User: What is the target, and where does the binder sit on it?

Target sequence: MSATEFEELLCLVGPTISKQYVVRDPISASEQLALTLRFLASGDSMTSLSYQYLLGITTVSNIINETCQAIWNVLCPVVLRPNMEAEWLAVSESFNEKCQFPHCIGALDGKHITIQCPNKSGSAYYNYKRVHSIVLLAMCDANHIFVSIDIGAYGRQSDGGIFKHSLLGQKLEANAMDLPAPKPLWENGPDLPYVIVADEAFPLTPYLLRPYSGKDGLSTEQRIYNYRFSRARRMIGNSFGILANQWKIFRKPILASVENVIKIVQATICLHNFFTKEQY

Starting binder: MSKNDKAIFILAYAAHAMAVDKGNPEKYREKAKKFLREVFGEEDKEDLEFWKDLVDSEFKKQQ

Folding the sequences together gives this model.
Amino acid sequence: MSATEFEELLCLVGPTISKQYVVRDPISASEQLALTLRFLASGDSMTSLSYQYLLGITTVSNIINETCQAIWNVLCPVVLRPNMEAEWLAVSESFNEKCQFPHCIGALDGKHITIQCPNKSGSAYYNYKRVHSIVLLAMCDANHIFVSIDIGAYGRQSDGGIFKHSLLGQKLEANAMDLPAPKPLWENGPDLPYVIVADEAFPLTPYLLRPYSGKDGLSTEQRIYNYRFSRARRMIGNSFGILANQWKIFRKPILASVENVIKIVQATICLHNFFTKEQY
Amino acid sequence: MSKNDKAIFILAYAAHAMAVDKGNPEKYREKAKKFLREVFGEEDKEDLEFWKDLVDSEFKKQQ
């Protein structure tokens, strides 16, 4: 992160951070933000940061959690603003340009966020890899910008089940996402809906398109189409990879309550979008 | 778009529609064939029959 990027972020979130009383001796908004960004980017333990900043562990934890909340409150309306038709059309144009896949409005997948075992939860967060997790359900555009997220589902739940109970899944089912109406890809062609690409674990619906099935009997053109589909779908996996490369907090189990992990994830998604959009 | 690109999207969306709306898959089969006839015309009869066979193959997969 450049000094210019830090100062810009500080201008946006600093006033919100400054309204909070987190220490006996005041710590500036600049110091609170720097500590939080270091925690997110490096994944250093709160104990290590306590020594580095000469603060109690409880004070470090409070600064991180309150700063993550401030980042979400300030940036979410800017970098995760719900799309209207014009923005969906721009997403579709970008997928067509980069993946040769028209009428795609998003790539969707779930990412397991590894956590320490939450108190009083039993096996609810225990996932298929024998670790505890919560699930980030996310959809991104062709520029690796997240357009919608839902965070907090139990790690043992299936992707299909998480989708059906998510706000995103509920809005899509209710036709409440302001998606563009179907239109043709060429003059006098059939009206074709705008669609989301995802893997086969997600439900079969009018808005979740699937590739051609089967290994045998596919024409060369069908295989090329499936390749284009795969490139479009890979955008969400690439976005998760970029997120985890920038924010090393995701590279090992997060040692925090579920509530605080959600704040961390929300903040990192906002920061990811903020810095990715700034570069464009 | 090339004729083959148009055909592949006609087939992909028809196959998907047949999988989603199993109550009347025949209407999507017929609609796909209608648009394929418009794409290829009379001079491309061999290509038209090839793509119509692919529509029928996708229809059979849904049965």
């Amino acid at each position: 992160m450049s000094a210019t990027e830090f100062e810009e972020l500080l201008c946006l979130v600093g006033p919100t951070i400054s309204k909070q009383y987190v220490v006996r001796d005041p710590i500036s908004a600049s110091e609170q933000l720097a500590l939080t960004l270091r925690f997110l980017a490096s994944g250093d333990s709160m104990t290590s940061l306590s020594y580095q900043y000469l603060l109690g562990i409880t004070t470090v934890s409070n600064i991180i959690n309150e700063t993550c909340q401030a980042i979400w409150n300030v940036l979410c309306p800017v970098v995760l603003r719900p799309n209207m038709e014009a923005e969906w059309l721009a997403v579709s144009e970008s997928f067509n340009e980069k993946c040769q896949f028209p009428h795609c409005i998003g790539a969707l997948d779930g990412k397991h966020i590894t956590i320490q075992c939450p108190n009083k939860s039993g096996s609810a967060y225990y996932n298929y890899k024998r670790v505890h997790s919560i699930v980030l359900l996310a959809m991104c555009d062709a520029n690796h910008i997240f357009v919608s997220i839902d965070i907090g589902a139990y790690g043992r739940q299936s992707d299909g089940g998480i989708f059906k109970h998510s706000l995103l899944g509920q809005k899509l089912e209710a036709n409440a996402m302001d998606l563009p109406a179907p239109k043709p890809l060429w003059e006098n062609g059939p009206d074709l809906p705008y669609v989301i690409v995802a893997d086969e674990a997600f439900p079969l619906t009018p808005y979740l398109l699937r590739p051609y099935s089967g290994k045998d009997g596919l024409s060369t053109e069908q295989r090329i189409y499936n390749y284009r589909f795969s490139r479009a779908r890979r955008m969400i996996g690439n976005s998760f990879g970029i997120l985890a490369n920038q924010w090393k907090i995701f590279r090992k189990p997060i040692l925090a309550s579920v509530e605080n992990v959600i704040k961390i994830v929300q903040a990192t998604i906002c920061l990811h979008n903020f810095f990715t959009k700034e570069q464009y | 778009m090339s004729k083959n690109d148009k055909a592949i999207f006609i087939l992909a969306y028809a196959a998907h529609a047949m999988a989603v709306d199993k109550g009347n898959p025949e209407k999507y089969r017929e609609k796909a064939k209608k648009f394929l006839r418009e794409v290829f015309g009379e001079e491309d009869k061999e290509d038209l029959e090839f793509w119509k066979d692919l529509v029928d193959s996708e229809f059979k997969k849904q049965q």

Model: The target is a DDE Tnp4 domain-containing protein from ants (Formicidae), possibly just one domain of it. The site combines loops bearing Pro102, Trp186, Leu192, Leu209 and Tyr212 with a helix bearing Tyr225 and Arg228. The 63-residue minibinder meets it mainly through the first of three helices. Mutations are always in the binder, and residues numbered 100 or higher are the target's. Every structure and binding effect here is computed, from a model that predicts and scores interfaces, rather than measured.

User: With the starting binder as the parent sequence, what does p.Lys6Ile do?

Model: Computed binding goes down sharply. Lys6, in the first helix, lies against the target's Trp186. Branched isoleucine may fit that ring poorly, but the mutant has no reliable placement to inspect.

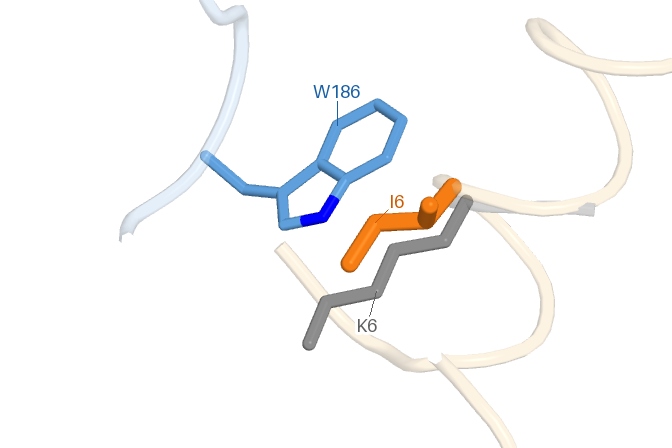
The p.Lys6Ile site, with the old side chain gray, the new one orange and target Trp186 blue. In every panel, a dashed line is a polar contact in that particular model; only those that persist from model to model count as bonds in the text.

User: And p.His16Trp?

Model: This mutant is far inferior by the score. His16 hydrogen-bonds to the backbone of target Thr205 and touches Leu209. Tryptophan keeps Leu209 and reaches Pro206, but bonds to the Leu208 backbone instead. Its larger ring probably suits this loop less well.

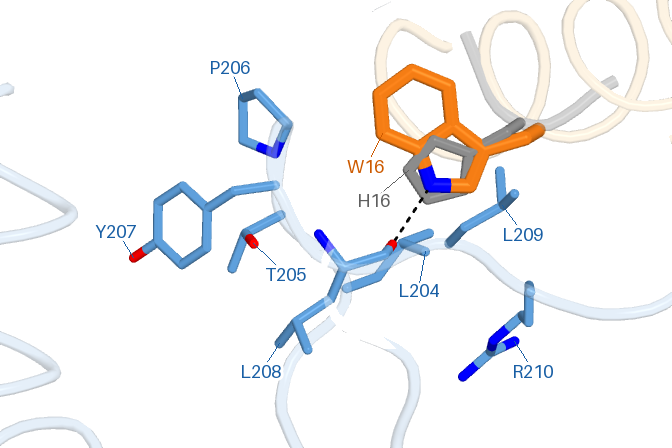
Mutation p.His16Trp beside target Thr205, Pro206, Leu208 and Leu209.

User: What about p.Ile10Tyr, p.Ala19Trp and p.Glu38Gln together?

Model: They send computed binding far down. In the parent sequence, Ile10 meets target Trp186, Ala19 meets Leu204, and Glu38 grazes Asn188. Added bulk could crowd the first helix's binding face, but the mutant's position is uncertain and no single mutation can be blamed.

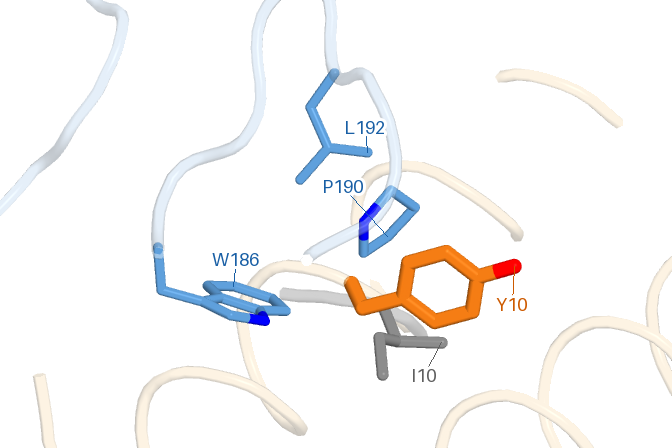
Mutation p.Ile10Tyr with target Trp186, Pro190 and Leu192.

User: How does p.Phe35Lys with p.Leu54Asn fare?

Model: It is inferior by the score. Phe35, in the second helix, covers target Gly189 and Pro190, whereas lysine keeps only Pro190. Position 54, in the third helix, skims Ser219 and Gln222 either way. Binder Tyr13 gains Val195, and the cause of the decline is unresolved.

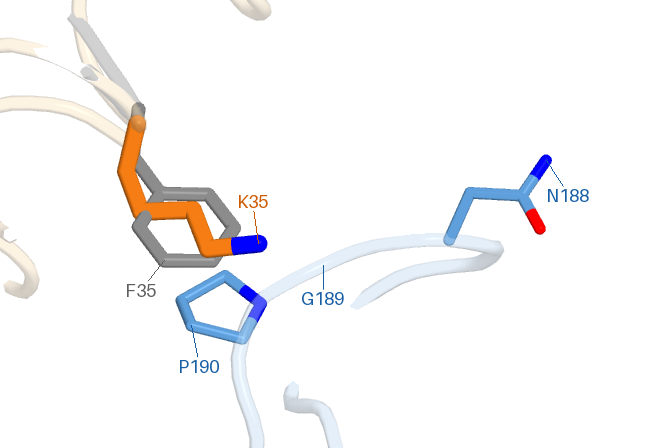
Mutation p.Phe35Lys near target Asn188, Gly189 and Pro190.

User: And p.Phe35His alone?

Model: Computed binding goes up, and this becomes the parent sequence. Histidine also keeps only target Pro190, so contacts do not explain the gain. A smaller, more polar ring may suit this loop.

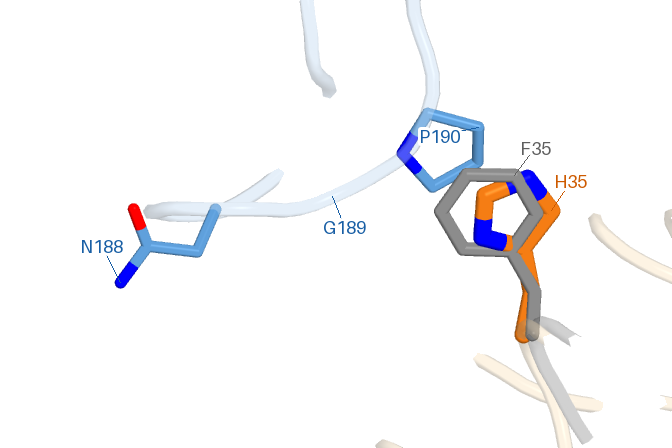
Mutation p.Phe35His near target Asn188, Gly189 and Pro190.

User: What follows from p.Lys6Trp, p.Leu11Phe and p.His35Leu?

Model: By the score, a greatly inferior mutant. Beforehand, Lys6 contacts target Trp186, Leu11 contacts Tyr212 and Gln222, and His35 contacts Pro190. The new aromatic rings may be too large, though the model offers no dependable arrangement to check.

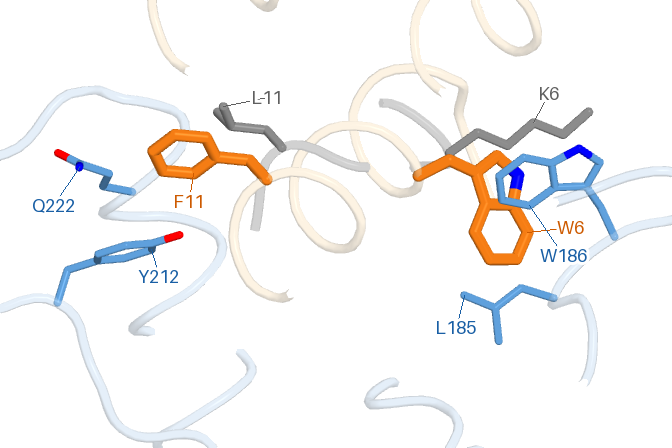
Mutations p.Lys6Trp and p.Leu11Phe with target Leu185, Trp186, Tyr212 and Gln222.

User: What about p.Tyr13Phe with p.Pro25Ala?

Model: The pair is superior by the score, and both are carried forward. Tyr13 rests on target Leu192 and Pro193; phenylalanine, lacking the hydroxyl, also reaches Val195 and Leu209. Position 25 has no lasting target contact before or after. A better match to this hydrophobic patch is plausible, but neither mutation is tested alone.

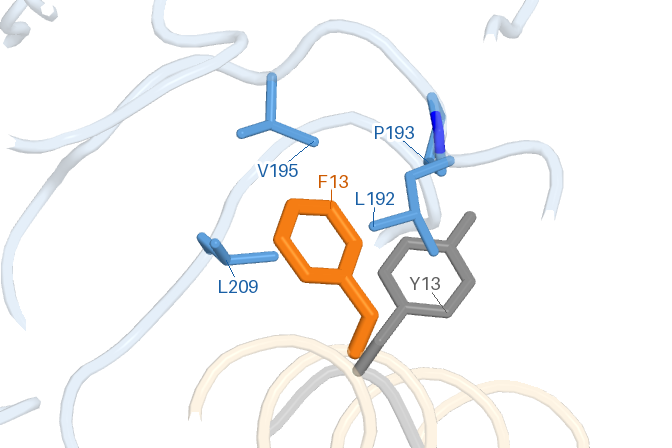
Mutation p.Tyr13Phe among target Leu192, Pro193, Val195 and Leu209.

User: And p.Val20Asn?

Model: Computed binding goes down. Asparagine retains valine's contacts with target Leu204, Thr205 and Pro206, but binder Ala19 loses Leu204. A polar amide is probably a poor partner for this largely nonpolar surface.

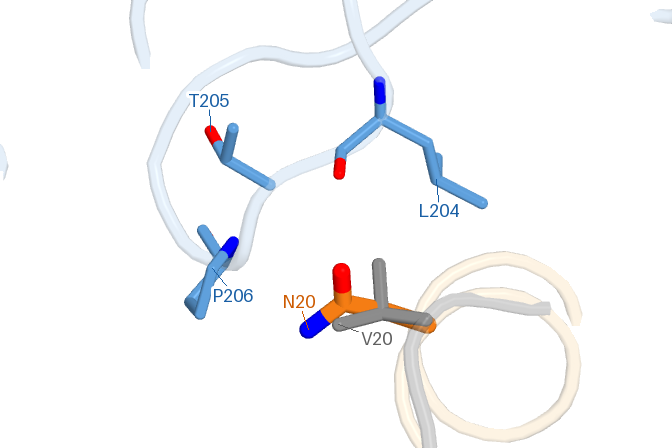
Mutation p.Val20Asn against target Leu204, Thr205 and Pro206.

User: How about p.Ile10Met, p.Leu11Val and p.Phe50Thr?

Model: Computed binding goes up, so all three join the parent sequence. Flexible Met10 keeps target Trp186 and adds Pro190, while the smaller Val11 and Thr50 nearly let go of Tyr212 and Glu221, respectively. Elsewhere in the binder, Phe9 trades Leu185 for Arg228, Ala12 settles against Tyr212, His35 gains Gly189, and Met1 loses Trp186. This suggests a small reseating, which can only be credited to the group.

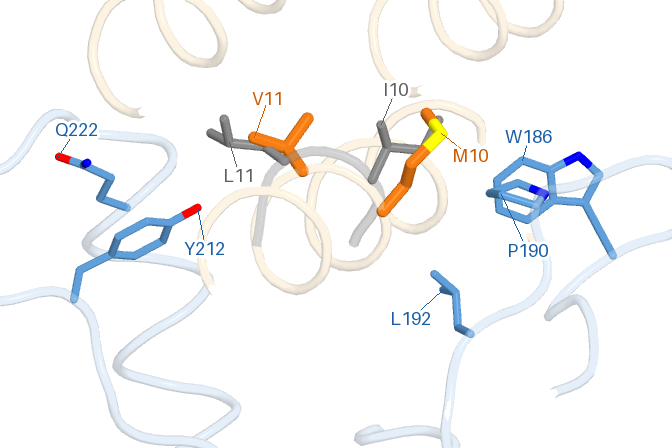
Mutations p.Ile10Met and p.Leu11Val with target Trp186, Pro190 and Tyr212.

User: What does p.Val20Leu do?

Model: The score is essentially level, and the parent sequence stays. Leucine covers target Leu204, Thr205 and Pro206 as valine does. Binder Ala19 again loses Leu204, so that loss alone seems not to explain the asparagine result.

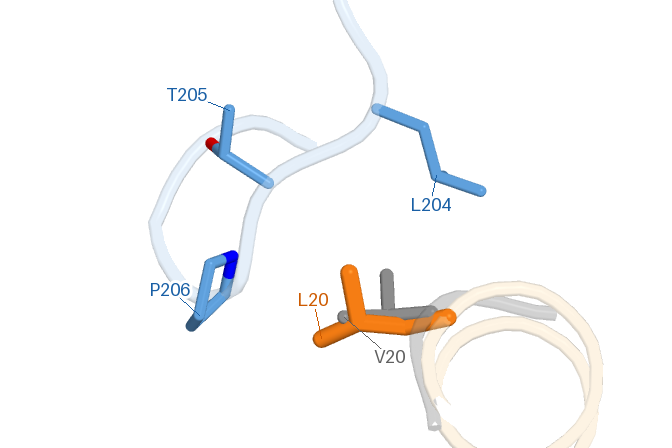
Mutation p.Val20Leu against target Leu204, Thr205 and Pro206.

User: And p.Lys6Leu with p.Glu58Val?

Model: This mutant is markedly inferior by the score. Leu6 keeps target Trp186 and adds Leu185, but Val58, in the third helix, gives up glutamate's contact with Tyr212 and hydrogen bond to Gln222. Binder His35 loses Gly189, while Met1, Ile8 and His16 gain contacts. Either mutation could be responsible.

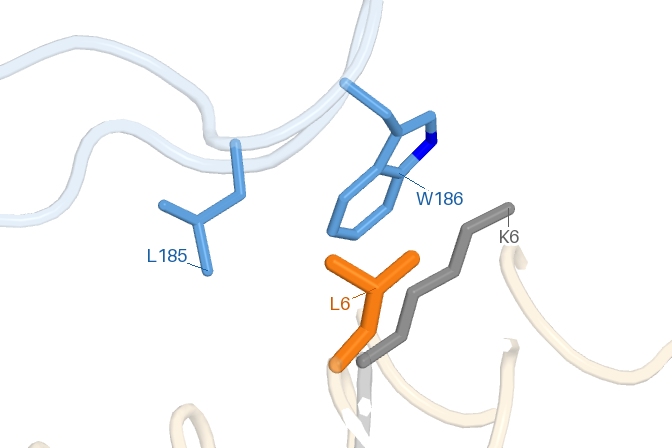
Mutation p.Lys6Leu beside target Leu185 and Trp186.

User: What happens with p.Asp5Glu and p.Phe13Asp?

Model: Computed binding goes down. Glu5 preserves the salt bridge to target Arg228, whereas Asp13 retains only Leu192 from phenylalanine's hydrophobic patch. A short, charged side chain in that patch is the likelier cause, though it is not isolated.

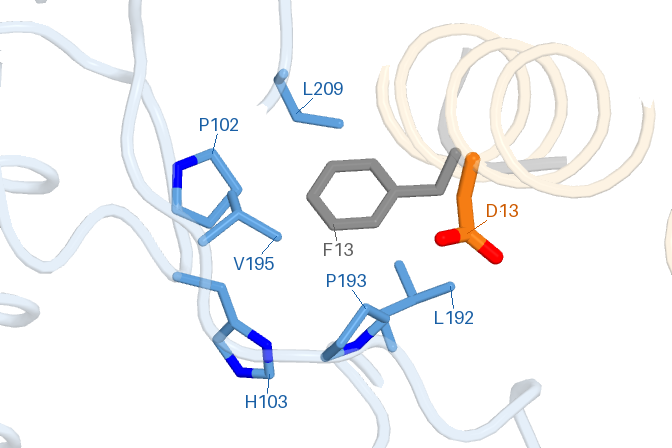
Mutation p.Phe13Asp among target Leu192, Pro193, Val195 and Leu209.

User: And with p.Asp5Arg, p.Ala15Arg and p.Lys61Arg?

Model: The result is far inferior by the score, with no trustworthy bound structure. Arg5 puts a positive charge where aspartate pairs with target Arg228, so repulsion is plausible. Ala15 and Lys61 only brush Tyr212 and Gln222, respectively, but arginines there may contribute too.

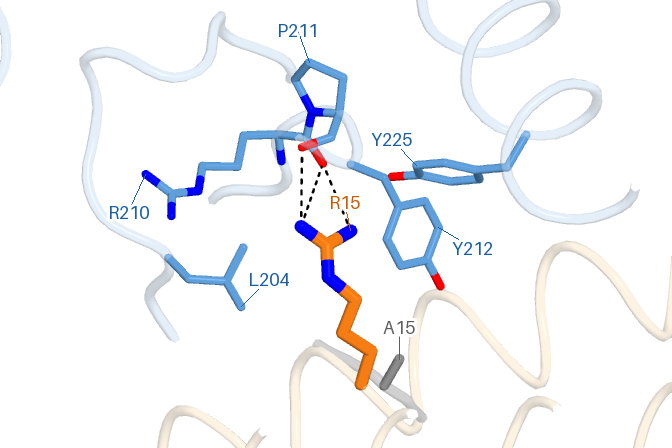
Mutation p.Ala15Arg near target Leu204, Arg210, Tyr212 and Tyr225.

User: What about p.Met1Val?

Model: Computed binding hardly moves, and methionine stays. Met1, in the binder's opening loop, leans on target Leu185, which valine scarcely reaches. That contact appears to matter little.

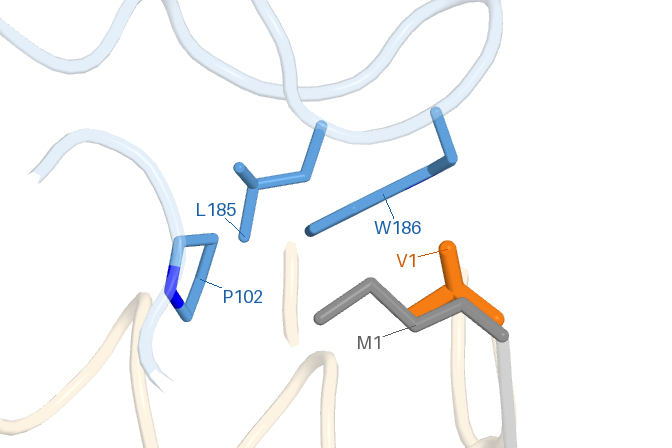
Mutation p.Met1Val near target Pro102, Leu185 and Trp186.

User: How does p.Phe9Lys with p.Leu54Tyr fare?

Model: Computed binding goes down steeply, and the model cannot place the mutant with confidence. Phe9 nestles among target Phe101, Pro102, Tyr225 and Arg228, while Leu54 touches Gln222. Lysine would bring positive charge into a mostly nonpolar pocket beside an arginine, although Tyr54 may share the blame.

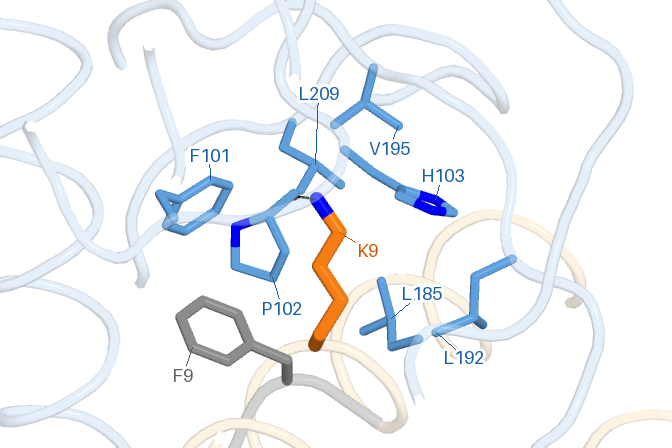
Mutation p.Phe9Lys with target Phe101, Pro102 and Leu185.

User: And p.Ala15Ile with p.Val20Phe?

Model: The two roughly tie with the parent sequence by the score, and neither is kept. Ile15 makes fuller contact with target Tyr212 as binder Ala12 loses it, possibly an even trade. Phe20 lies on Leu204, Thr205 and Pro206 like valine, suggesting room for larger nonpolar groups.

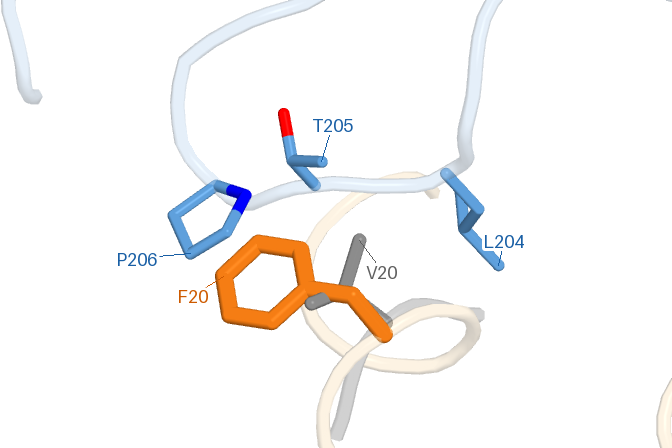
Mutation p.Val20Phe against target Leu204, Thr205 and Pro206.

User: What about p.Lys6Ala, p.Phe9Tyr and p.Leu54Tyr?

Model: That combination is inferior by the score. Ala6 still touches target Trp186. Tyr9 stays in its pocket and hydrogen-bonds to Arg228 and the Gln100 backbone, while Tyr54 exchanges Gln222 for Ser219 and a hydrogen bond to Glu221. The contacts leave the decline unexplained; perhaps the new bonds do not repay the cost of shedding water.

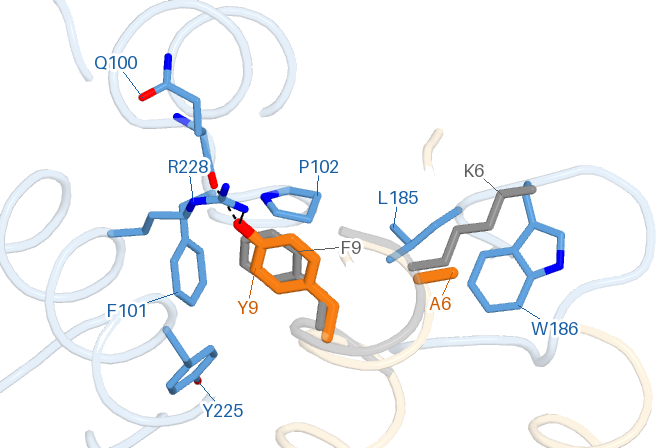
Mutations p.Phe9Tyr and p.Lys6Ala with target Gln100, Phe101, Trp186, Tyr225 and Arg228.

User: Which design comes out best, and what does this target want?

Model: The best carries p.Ile10Met, p.Leu11Val, p.Tyr13Phe, p.Pro25Ala, p.Phe35His and p.Phe50Thr. It is far superior to the start by the score, with a confidently predicted interface.

Its sequence: MSKNDKAIFMVAFAAHAMAVDKGNAEKYREKAKKHLREVFGEEDKEDLETWKDLVDSEFKKQQ

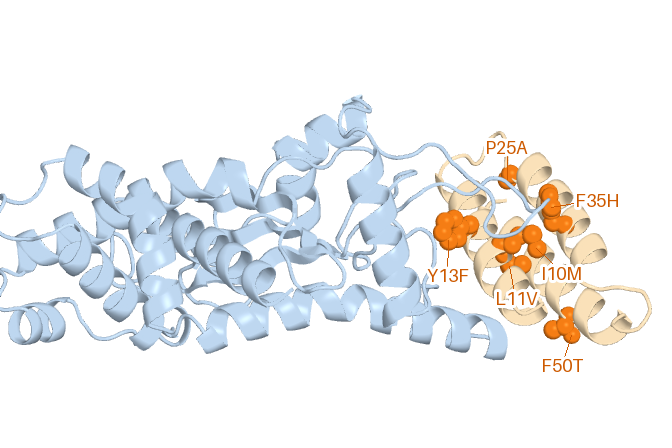
The whole final complex, with the target pale blue, the binder pale orange and side chains that differ from the start as orange spheres.

The predictions favor a first helix with a hydrophobic face: Phe9 against target Phe101, Pro102 and Tyr225, Met10 against Trp186 and Pro190, and Phe13 against Leu192, Pro193, Val195 and Leu209. Binder position 20 accepts nonpolar side chains of several sizes.

Around that face, they favor an acidic residue at position 5 for target Arg228, Lys6 along Trp186, His16 for the Thr205 and Leu208 backbone, His35 over Pro190, and Glu58 by Tyr212 and Gln222.

They disfavor isoleucine at position 6, tryptophan at 16 and asparagine at 20. Combined mutants also argue, less directly, against charge at 9 or 13, arginine at 5, and other replacements of Lys6 or the loss of Glu58. Extra contacts alone do not reliably raise computed binding.